# Fitting a nanobody to a helix and a strand of GvpO

A site that combines greasy side chains with exposed backbone poses two chemical problems at once. A binder has to cover the nonpolar surface, and it has to supply hydrogen-bond partners for the polar groups it shields from water. The gas vesicle synthesis protein GvpO, from Eubacteriales, offers such a site where a helix lies beside a strand.

The target sequence is: MLIQKVITVVTEFFNEVLKKSGSVIAVAPQQDEGWKVQIEVAEDTEYMRKRARDDLMALYEVTVDRELQITSFERLSLRERDVR

The starting nanobody (VHH) is: QVQLVESGGGLVQPGGSLRLSCAASGFSFLPSRINWVRQPPGKGLEWVSGILVFNNLTTYADSVEGRFTIIRDNDKKMVYLQMTSLKTEDTAVYYCAKDKDGVNLKDKDPENLISEGQGTQVTVSS

Backbone model:
């Protein structure tokens, strides 16, 4: 299924290239047959543990083209994990 | 520390060729976009070319497309600019730069880039 391939491409990029574990939380098709993907990742977990603070969660937006290649990514926001 | 060190510039005649080199260190190379920008005499910065390192997708300014080729070497953490059919208007200091914040293959604005090197002079003259 094409959506699952998009999720896999983005998740593997974060794990393997950025070295960040994350969960895709949104996938939206675009007019150019590409995709916008939102993925939430934990940032610098070891750093936060040393300072006795909650982990920071970063939300990224990723652009994937119709050939399943990532063409952009950027961090949209940063929040503390224990937000209810 | 981000380091981007340019080399390979020189004096060439119109129609000639040069290959510029950019040595990258002090940041994660594979997730980066590496760019060439240039500054002609008395003018501002002009974006020339960019490459997404992890997937080898490339873009070029219209003025250099078909004449310049951006090339990566992931093992050496190097990016090259192969220049051919050089023109006098290609005369500039060339800088290697990475994106400040996000990565976007289509972003051609030098203001969104970080350059840490001194650049390398390319002079195209008869």
């Amino acid at each position: 299924m094409l959506i699952q391939k998009v999720i896999t491409v983005v998740t593997e990029f974060f794990n393997e290239v950025l070295k960040k574990s994350g969960s895709v939380i949104a996938v939206a098709p675009q007019q150019d047959e590409g995709w916008k993907v939102q993925i939430e990742v934990a940032e610098d977990t070891e750093y936060m543990r040393k300072r006795a603070r909650d982990d920071l969660m970063a939300l990224y937006e990723v652009t994937v083209d119709r050939e399943l290649q990532i063409t952009s990514f950027e961090r949209l926001s940063l929040r503390e994990r224990d937000v209810r | 520390q981000v380091q981007l060190v340019e080399s390979g510039g020189g004096l060439v005649q119109p129609g000639g060729s040069l290959r510029l080199s950019c040595a990258a260190s002090g940041f994660s190379f594979l997730p980066s976009r590496i760019n060439w920008v240039r500054q002609p005499p008395g003018k501002g910065l002009e974006w020339v070319s960019g490459i997404l390192v992890f997937n080898n997708l490339t873009t070029y300014a219209d003025s250099v497309e078909g004449r310049f080729t951006i090339i990566r070497d992931n093992d050496k953490k190097m990016v090259y600019l192969q220049m051919t059919s050089l023109k006098t208007e290609d005369t500039a200091v060339y800088y290697c730069a990475k994106d400040k914040d996000g990565v976007n293959l289509k972003d051609k604005d030098p203001e969104n880039l970080i350059s840490e090197g001194q650049g390398t002079q390319v002079t195209v003259s008869s």

All structures and binding outcomes here are computational estimates, and none has been measured. Residues are numbered sequentially along each chain, not by an antibody scheme. Each candidate makes one edit to the best design so far and is compared with it.

## 1. L57->Y

The binder's L57, in its second binding loop (CDR2), rests against target Q69. Is the L57->Y candidate predicted to bind less or more avidly than the start?

Result: Far less avidly.

No reliable bound arrangement emerges. A broad, rigid ring may fit poorly where leucine sits.

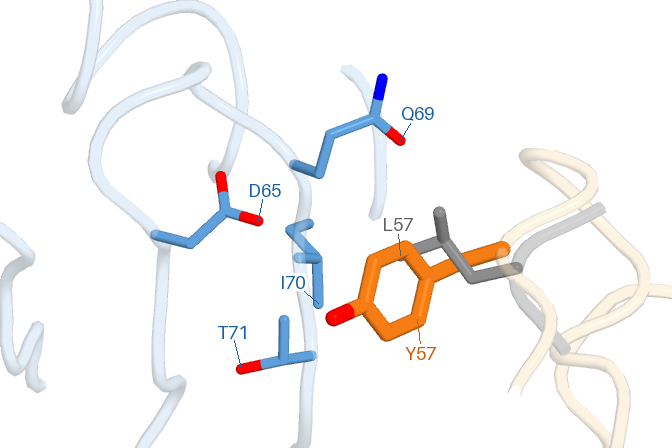
L57->Y near target D65, Q69, I70 and T71, with the old side chain gray, the new one orange and target residues blue. Each close-up shows one of several predicted models, with close polar atoms joined by dashes; a bond that most other predictions lack is treated as absent in the text.

## 2. V103->L

In CDR3, the binder's V103 lies against target F73, and their backbones share a hydrogen bond. How does V103->L change binding?

Result: It sharply erodes predicted binding.

The complex cannot be modelled with confidence. Valine branches close to the backbone and favors extended, strand-like shapes, so it may support this pairing better than leucine does.

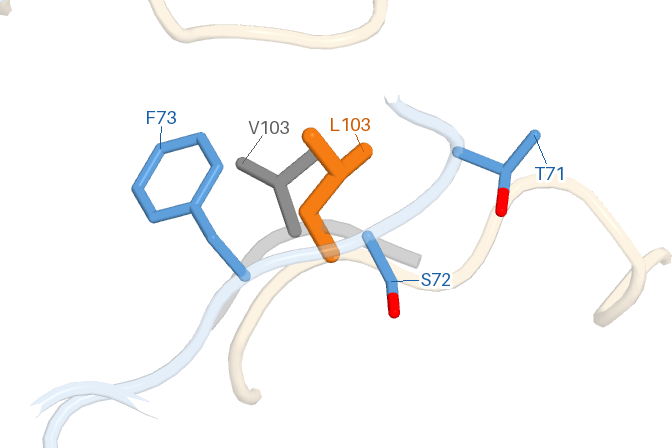
V103->L beside target T71, S72 and F73.

## 3. N56->G

The binder's N56, in CDR2, has no consistent contact with GvpO. Will N56->G let the nanobody engage more strongly?

Result: Yes, it is predicted to bind more strongly, and the edit is carried forward.

G56 makes no lasting contact either, so contacts do not explain the gain. Glycine allows unusual backbone angles and might ease the turn that presents binder F54 and N55.

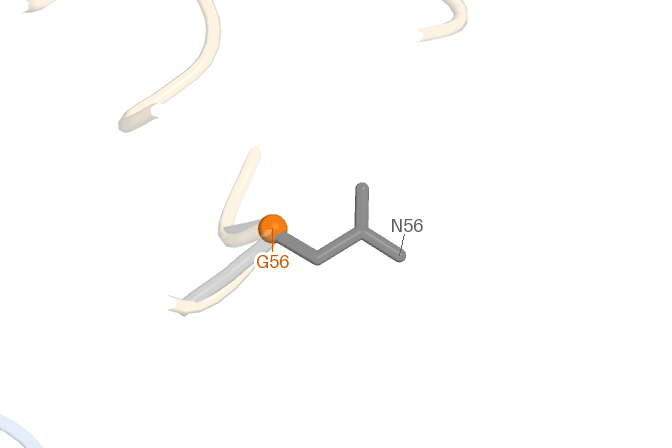
N56->G, with no target residue near enough to be drawn.

## 4. G102->L

The binder's G102, in CDR3, only grazes target F73 and E74. What's the verdict on G102->L?

Result: Unfavorable, with much weaker predicted binding.

This candidate finds no convincing placement. A branched, wholly nonpolar side chain may sit badly beside the target's acidic E74, or disturb the backbone pairing next door.

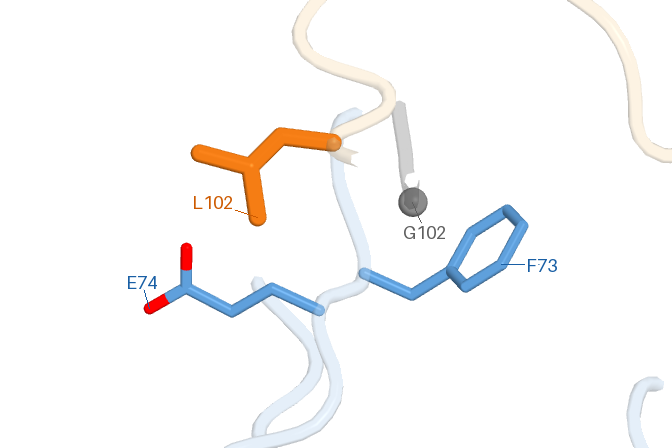
G102->L alongside target F73 and E74.

## 5. F54->L

In the best design so far, F54 of CDR2 nestles against target F13 and I70. Would leaving F54->L off the panel mean missing a better binder?

Result: No, predicted binding declines steeply.

The modelled complex is too uncertain to read. Leucine is still hydrophobic, which suggests that this patch also depends on the size or flat face of the ring.

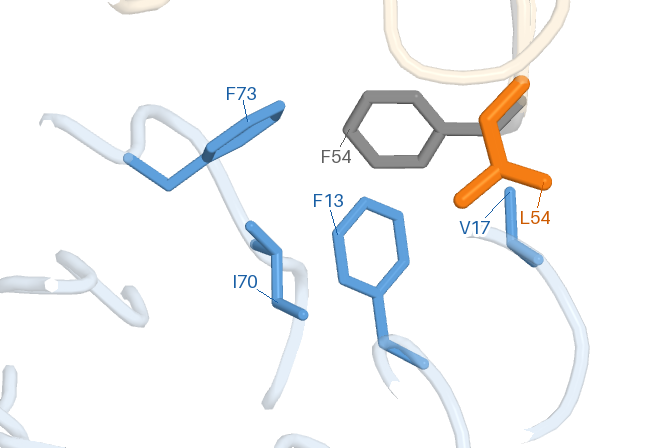
F54->L among target F13, V17, I70 and F73.

## 6. L30->I

The binder's L30, in CDR1, leans on V17 of the target helix. Is the L30->I candidate going to bind worse?

Result: Yes, it is predicted to bind worse.

I30 only brushes V17, although binder F54 gains contact with target F73. Moving the branch closer to the backbone probably draws nonpolar bulk away from the helix.

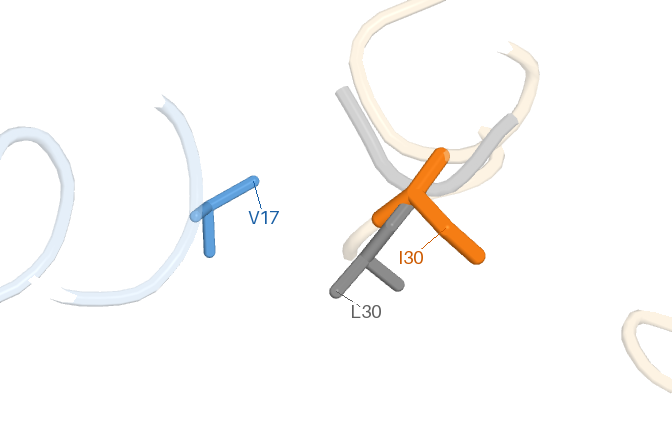
L30->I next to target V17.

## 7. L30->F

Leucine therefore remains at binder position 30, against target V17. Should we expect L30->F to bind less or more avidly than the best design so far?

Result: Less avidly, by the prediction.

F30 still sits against V17, so a lost contact is not the explanation. Leucine's shape may simply match this part of the helix better.

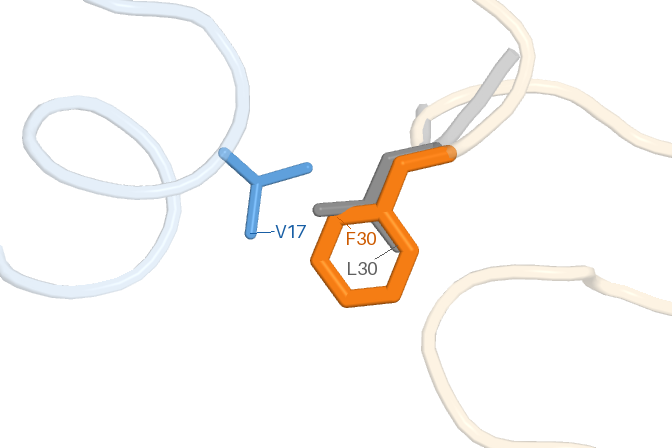
L30->F with target V17.

## 8. P31->V

The binder's P31, also in CDR1, covers target V17 and L18. What does P31->V do to binding?

Result: It greatly weakens computed binding.

No trustworthy complex is obtained. Both residues are small and nonpolar, but proline's ring restrains the backbone and may hold the loop in a shape that suits the helix.

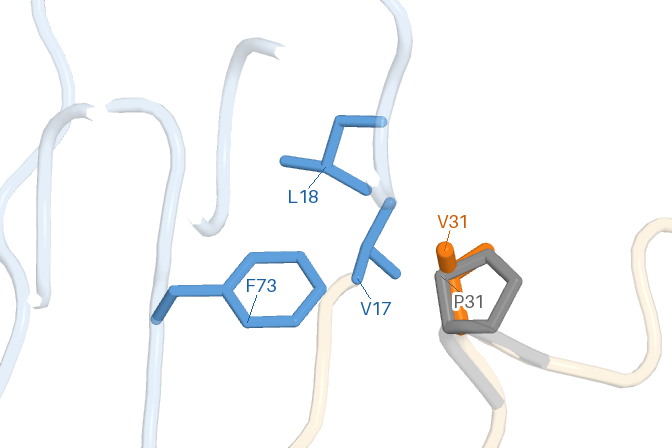
P31->V near target V17, L18 and F73.

## 9. L57->K

The binder's L57 touches Q69, in a target loop that also carries acidic residues. Will L57->K give a stronger hold?

Result: No, the predicted hold is about as strong, and L57 stays.

K57 forms salt bridges with target D65 and E67 and lies along Q69 and T71, while binder F54 picks up target F73. The cost of stripping water from these charges and ordering a flexible side chain may cancel the benefit.

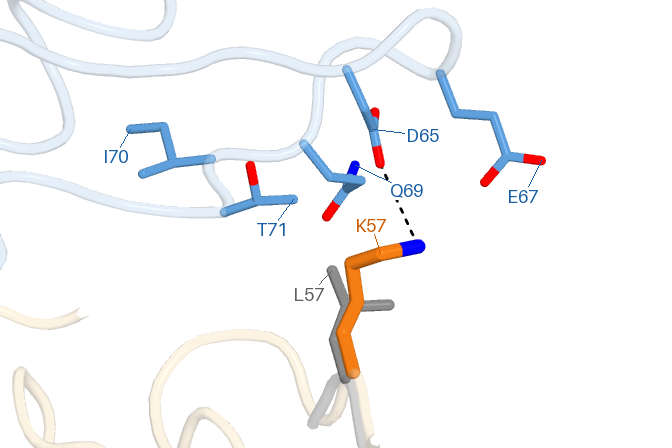
L57->K with target D65, E67, Q69, I70 and T71.

## 10. K106->Y

The binder's K106, in CDR3, has no regular partner on the target. What's the verdict on K106->Y?

Result: Very favorable. Predicted binding improves greatly, and Y106 joins G56 in the best design so far.

Y106 settles against T71 on the target strand. Its ring plausibly covers threonine's methyl group and shelters the neighboring backbone hydrogen bond, whereas a mobile, charged lysine tends to stay in water.

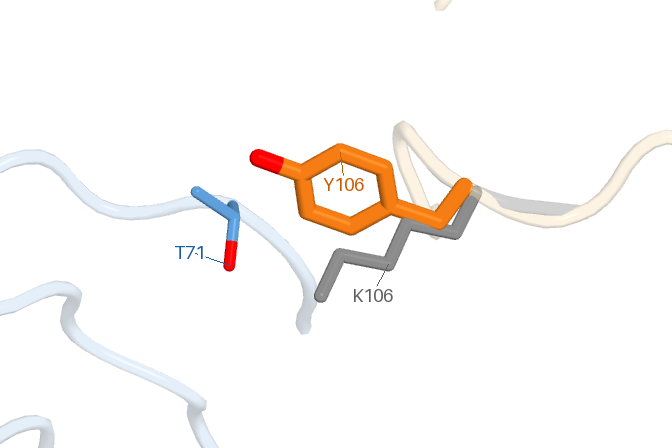
K106->Y beside target T71.

## 11. L105->W

The binder's L105 now touches target T71 as well as sharing a backbone hydrogen bond with it. Would passing over L105->W mean missing a better binder?

Result: No, computed binding falls a long way.

The candidate has no well-defined position on GvpO. Tryptophan's bulk may keep the two backbones from approaching closely enough to pair.

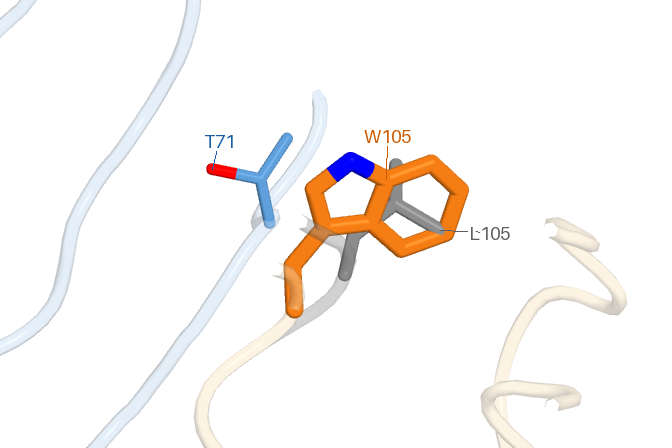
L105->W next to target T71.

## 12. F54->D

The binder's F54 now spans target F13, V17 and I70. Is the F54->D candidate going to bind worse?

Result: Yes, far worse in the prediction.

No credible binding geometry appears. Aspartate removes the ring and would put a charge among nonpolar side chains, probably with nothing to repay its loss of water.

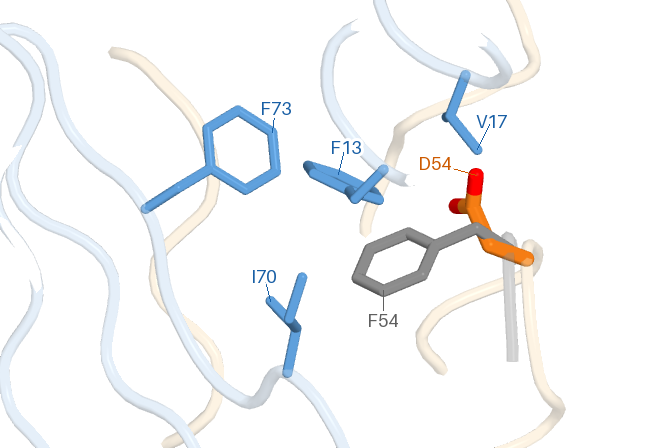
F54->D laid onto the earlier design's pose, with target F13, V17, I70 and F73.

## 13. V103->L

The binder's V103 still contacts target F73 through both packing and a backbone hydrogen bond. With G56 and Y106 present, does the V103->L candidate bind less or more avidly than the best design so far?

Result: It is predicted to bind less avidly.

L103 keeps the hydrogen bond and touches target S72 and F73. The penalty is milder than in candidate 2, perhaps because the improved interface cushions it. Contacts alone do not explain the loss, but valine's preference for strand geometry could.

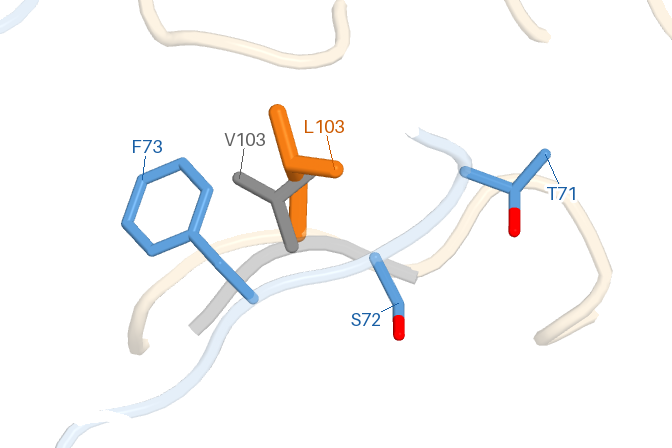
V103->L in the design carrying G56 and Y106, near target T71, S72 and F73.

## 14. L57->F

Back in CDR2, L57 continues to rest on target Q69. How does L57->F affect binding?

Result: It severely erodes predicted binding.

The nanobody's placement becomes uncertain. Since phenylalanine and tyrosine both fare badly while flexible lysine is tolerated, the rigid ring is a likelier problem than tyrosine's hydroxyl.

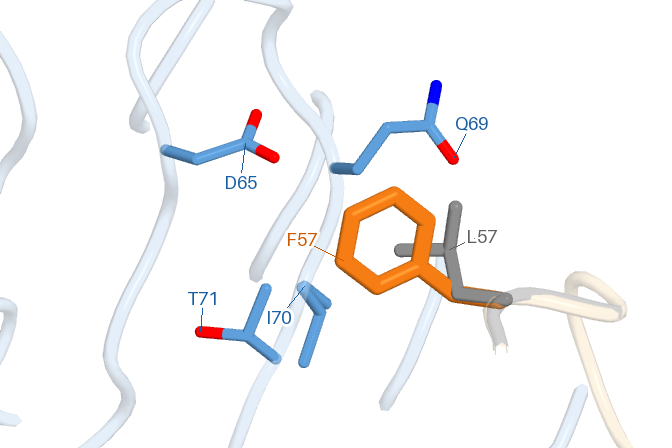
L57->F near target D65, Q69, I70 and T71.

## 15. N55->W

The binder's N55, in CDR2, hydrogen-bonds to the backbone of target I70. Will N55->W let it engage more strongly?

Result: No, it is expected to bind far less strongly.

There is no dependable complex to inspect. Tryptophan probably cannot reproduce the small amide's hydrogen-bond geometry, and it may crowd the target loop.

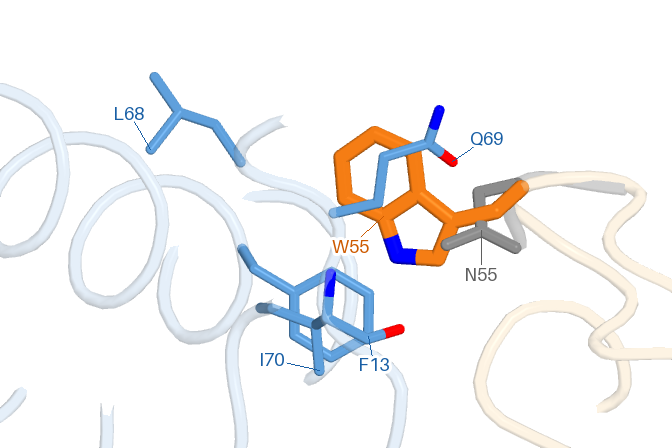
N55->W among target F13, L68, Q69 and I70.

## 16. G102->H

The binder's G102 still makes only glancing contact with target F73 and E74. What's the verdict on G102->H?

Result: Neutral. Predicted binding is about unchanged, so G102 stays.

H102 rests against E74, so there appears to be room for a side chain. Polar histidine may suit this acidic neighbor better than leucine does, though the leucine candidate lacks Y106, which clouds the comparison.

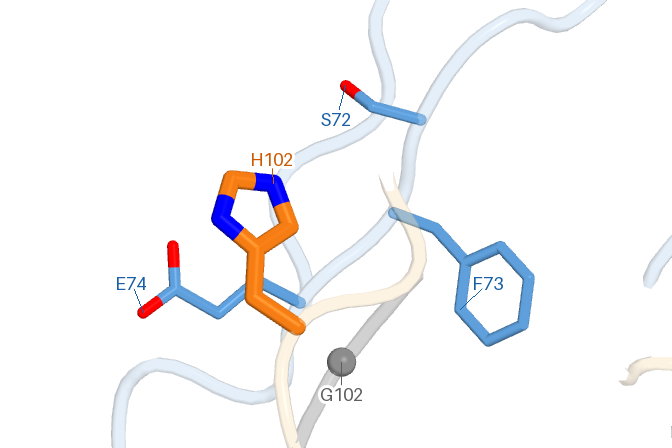
G102->H alongside target S72, F73 and E74.

## 17. L52->W

The binder's L52 meets target T71 from CDR2. Would dropping L52->W mean missing a better binder?

Result: No, modelled binding declines sharply.

No clear docking arrangement is found. Binder L105 and Y106 also gather around T71, probably leaving too little space for a double ring.

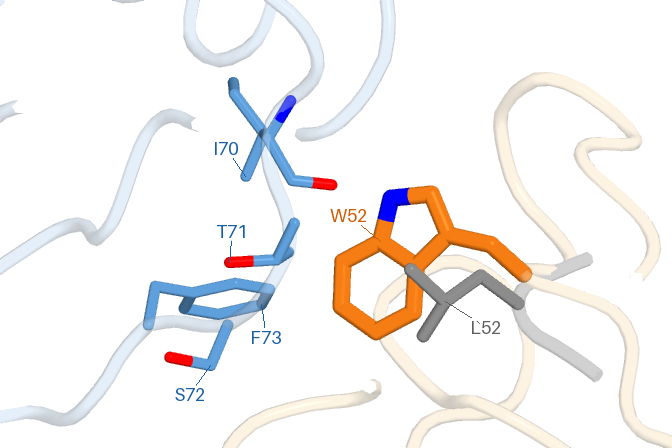
L52->W near target I70, T71, S72 and F73.

## 18. F54->S

The binder's F54 remains seated on target F13, V17 and I70. Is the F54->S candidate going to bind worse?

Result: Yes, its predicted binding is far worse.

The bound structure is again uncertain. Small, polar serine would leave the hydrophobic patch largely uncovered. Together with leucine and aspartate, it points to the missing ring as the shared cause.

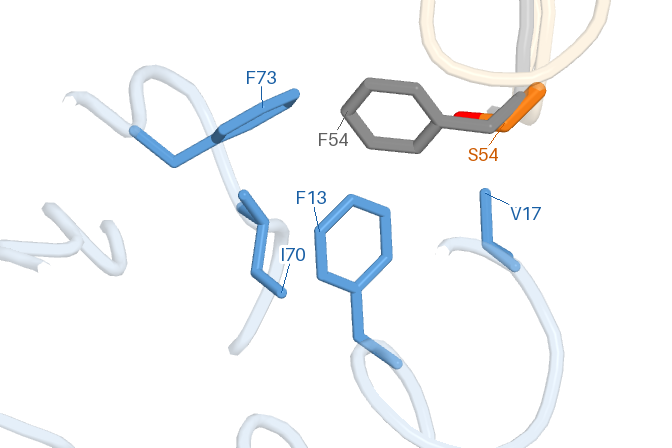
F54->S laid onto the earlier design's pose, with target F13, V17, I70 and F73.

## What GvpO wants from a binder

The best design overall is candidate 10, which carries N56->G/K106->Y and is predicted to bind far better than the start, with a confidently modelled interface.

Its sequence is: QVQLVESGGGLVQPGGSLRLSCAASGFSFLPSRINWVRQPPGKGLEWVSGILVFNGLTTYADSVEGRFTIIRDNDKKMVYLQMTSLKTEDTAVYYCAKDKDGVNLYDKDPENLISEGQGTQVTVSS

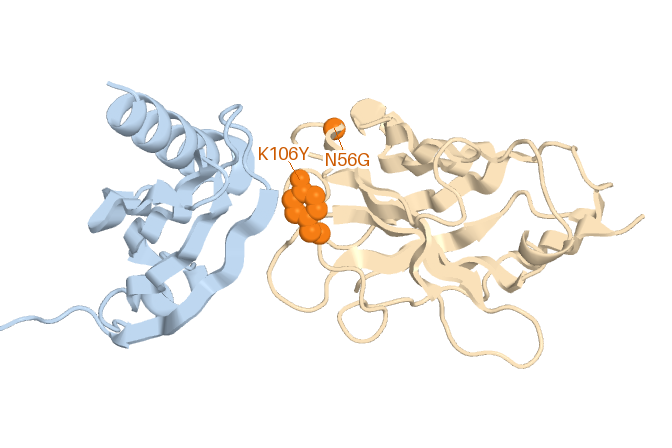
The whole final complex, with the target pale blue, the binder pale orange and the edits N56->G/K106->Y as orange spheres.

At the target helix, the predictions favor closely fitted nonpolar side chains: leucine at binder position 30 against V17, proline at 31 over V17 and L18, and phenylalanine at 54 bridging F13, V17 and the nearby loop residue I70. Hydrophobicity alone seems insufficient, since other nonpolar residues fare worse at all three positions.

Along the target strand, they favor backbone pairing supported by modest side chains. Binder V103 pairs with target F73 and binder L105 with target T71, while N104 between them touches target S72. Binder L52 and the aromatic Y106 complete the cover over T71.

At the target loop, they favor a small amide at binder position 55 for the backbone of I70, and leucine or flexible lysine at 57 beside Q69. Glycine is preferred to asparagine at binder position 56, even without a steady contact.

The predictions argue against tryptophan at binder positions 52, 55 and 105, aromatic rings at 57, leucine at 102 or 103, and smaller or polar replacements for F54. Extra contact with the target's acidic residues, through binder K57 or H102, is tolerated but brings no clear predicted gain.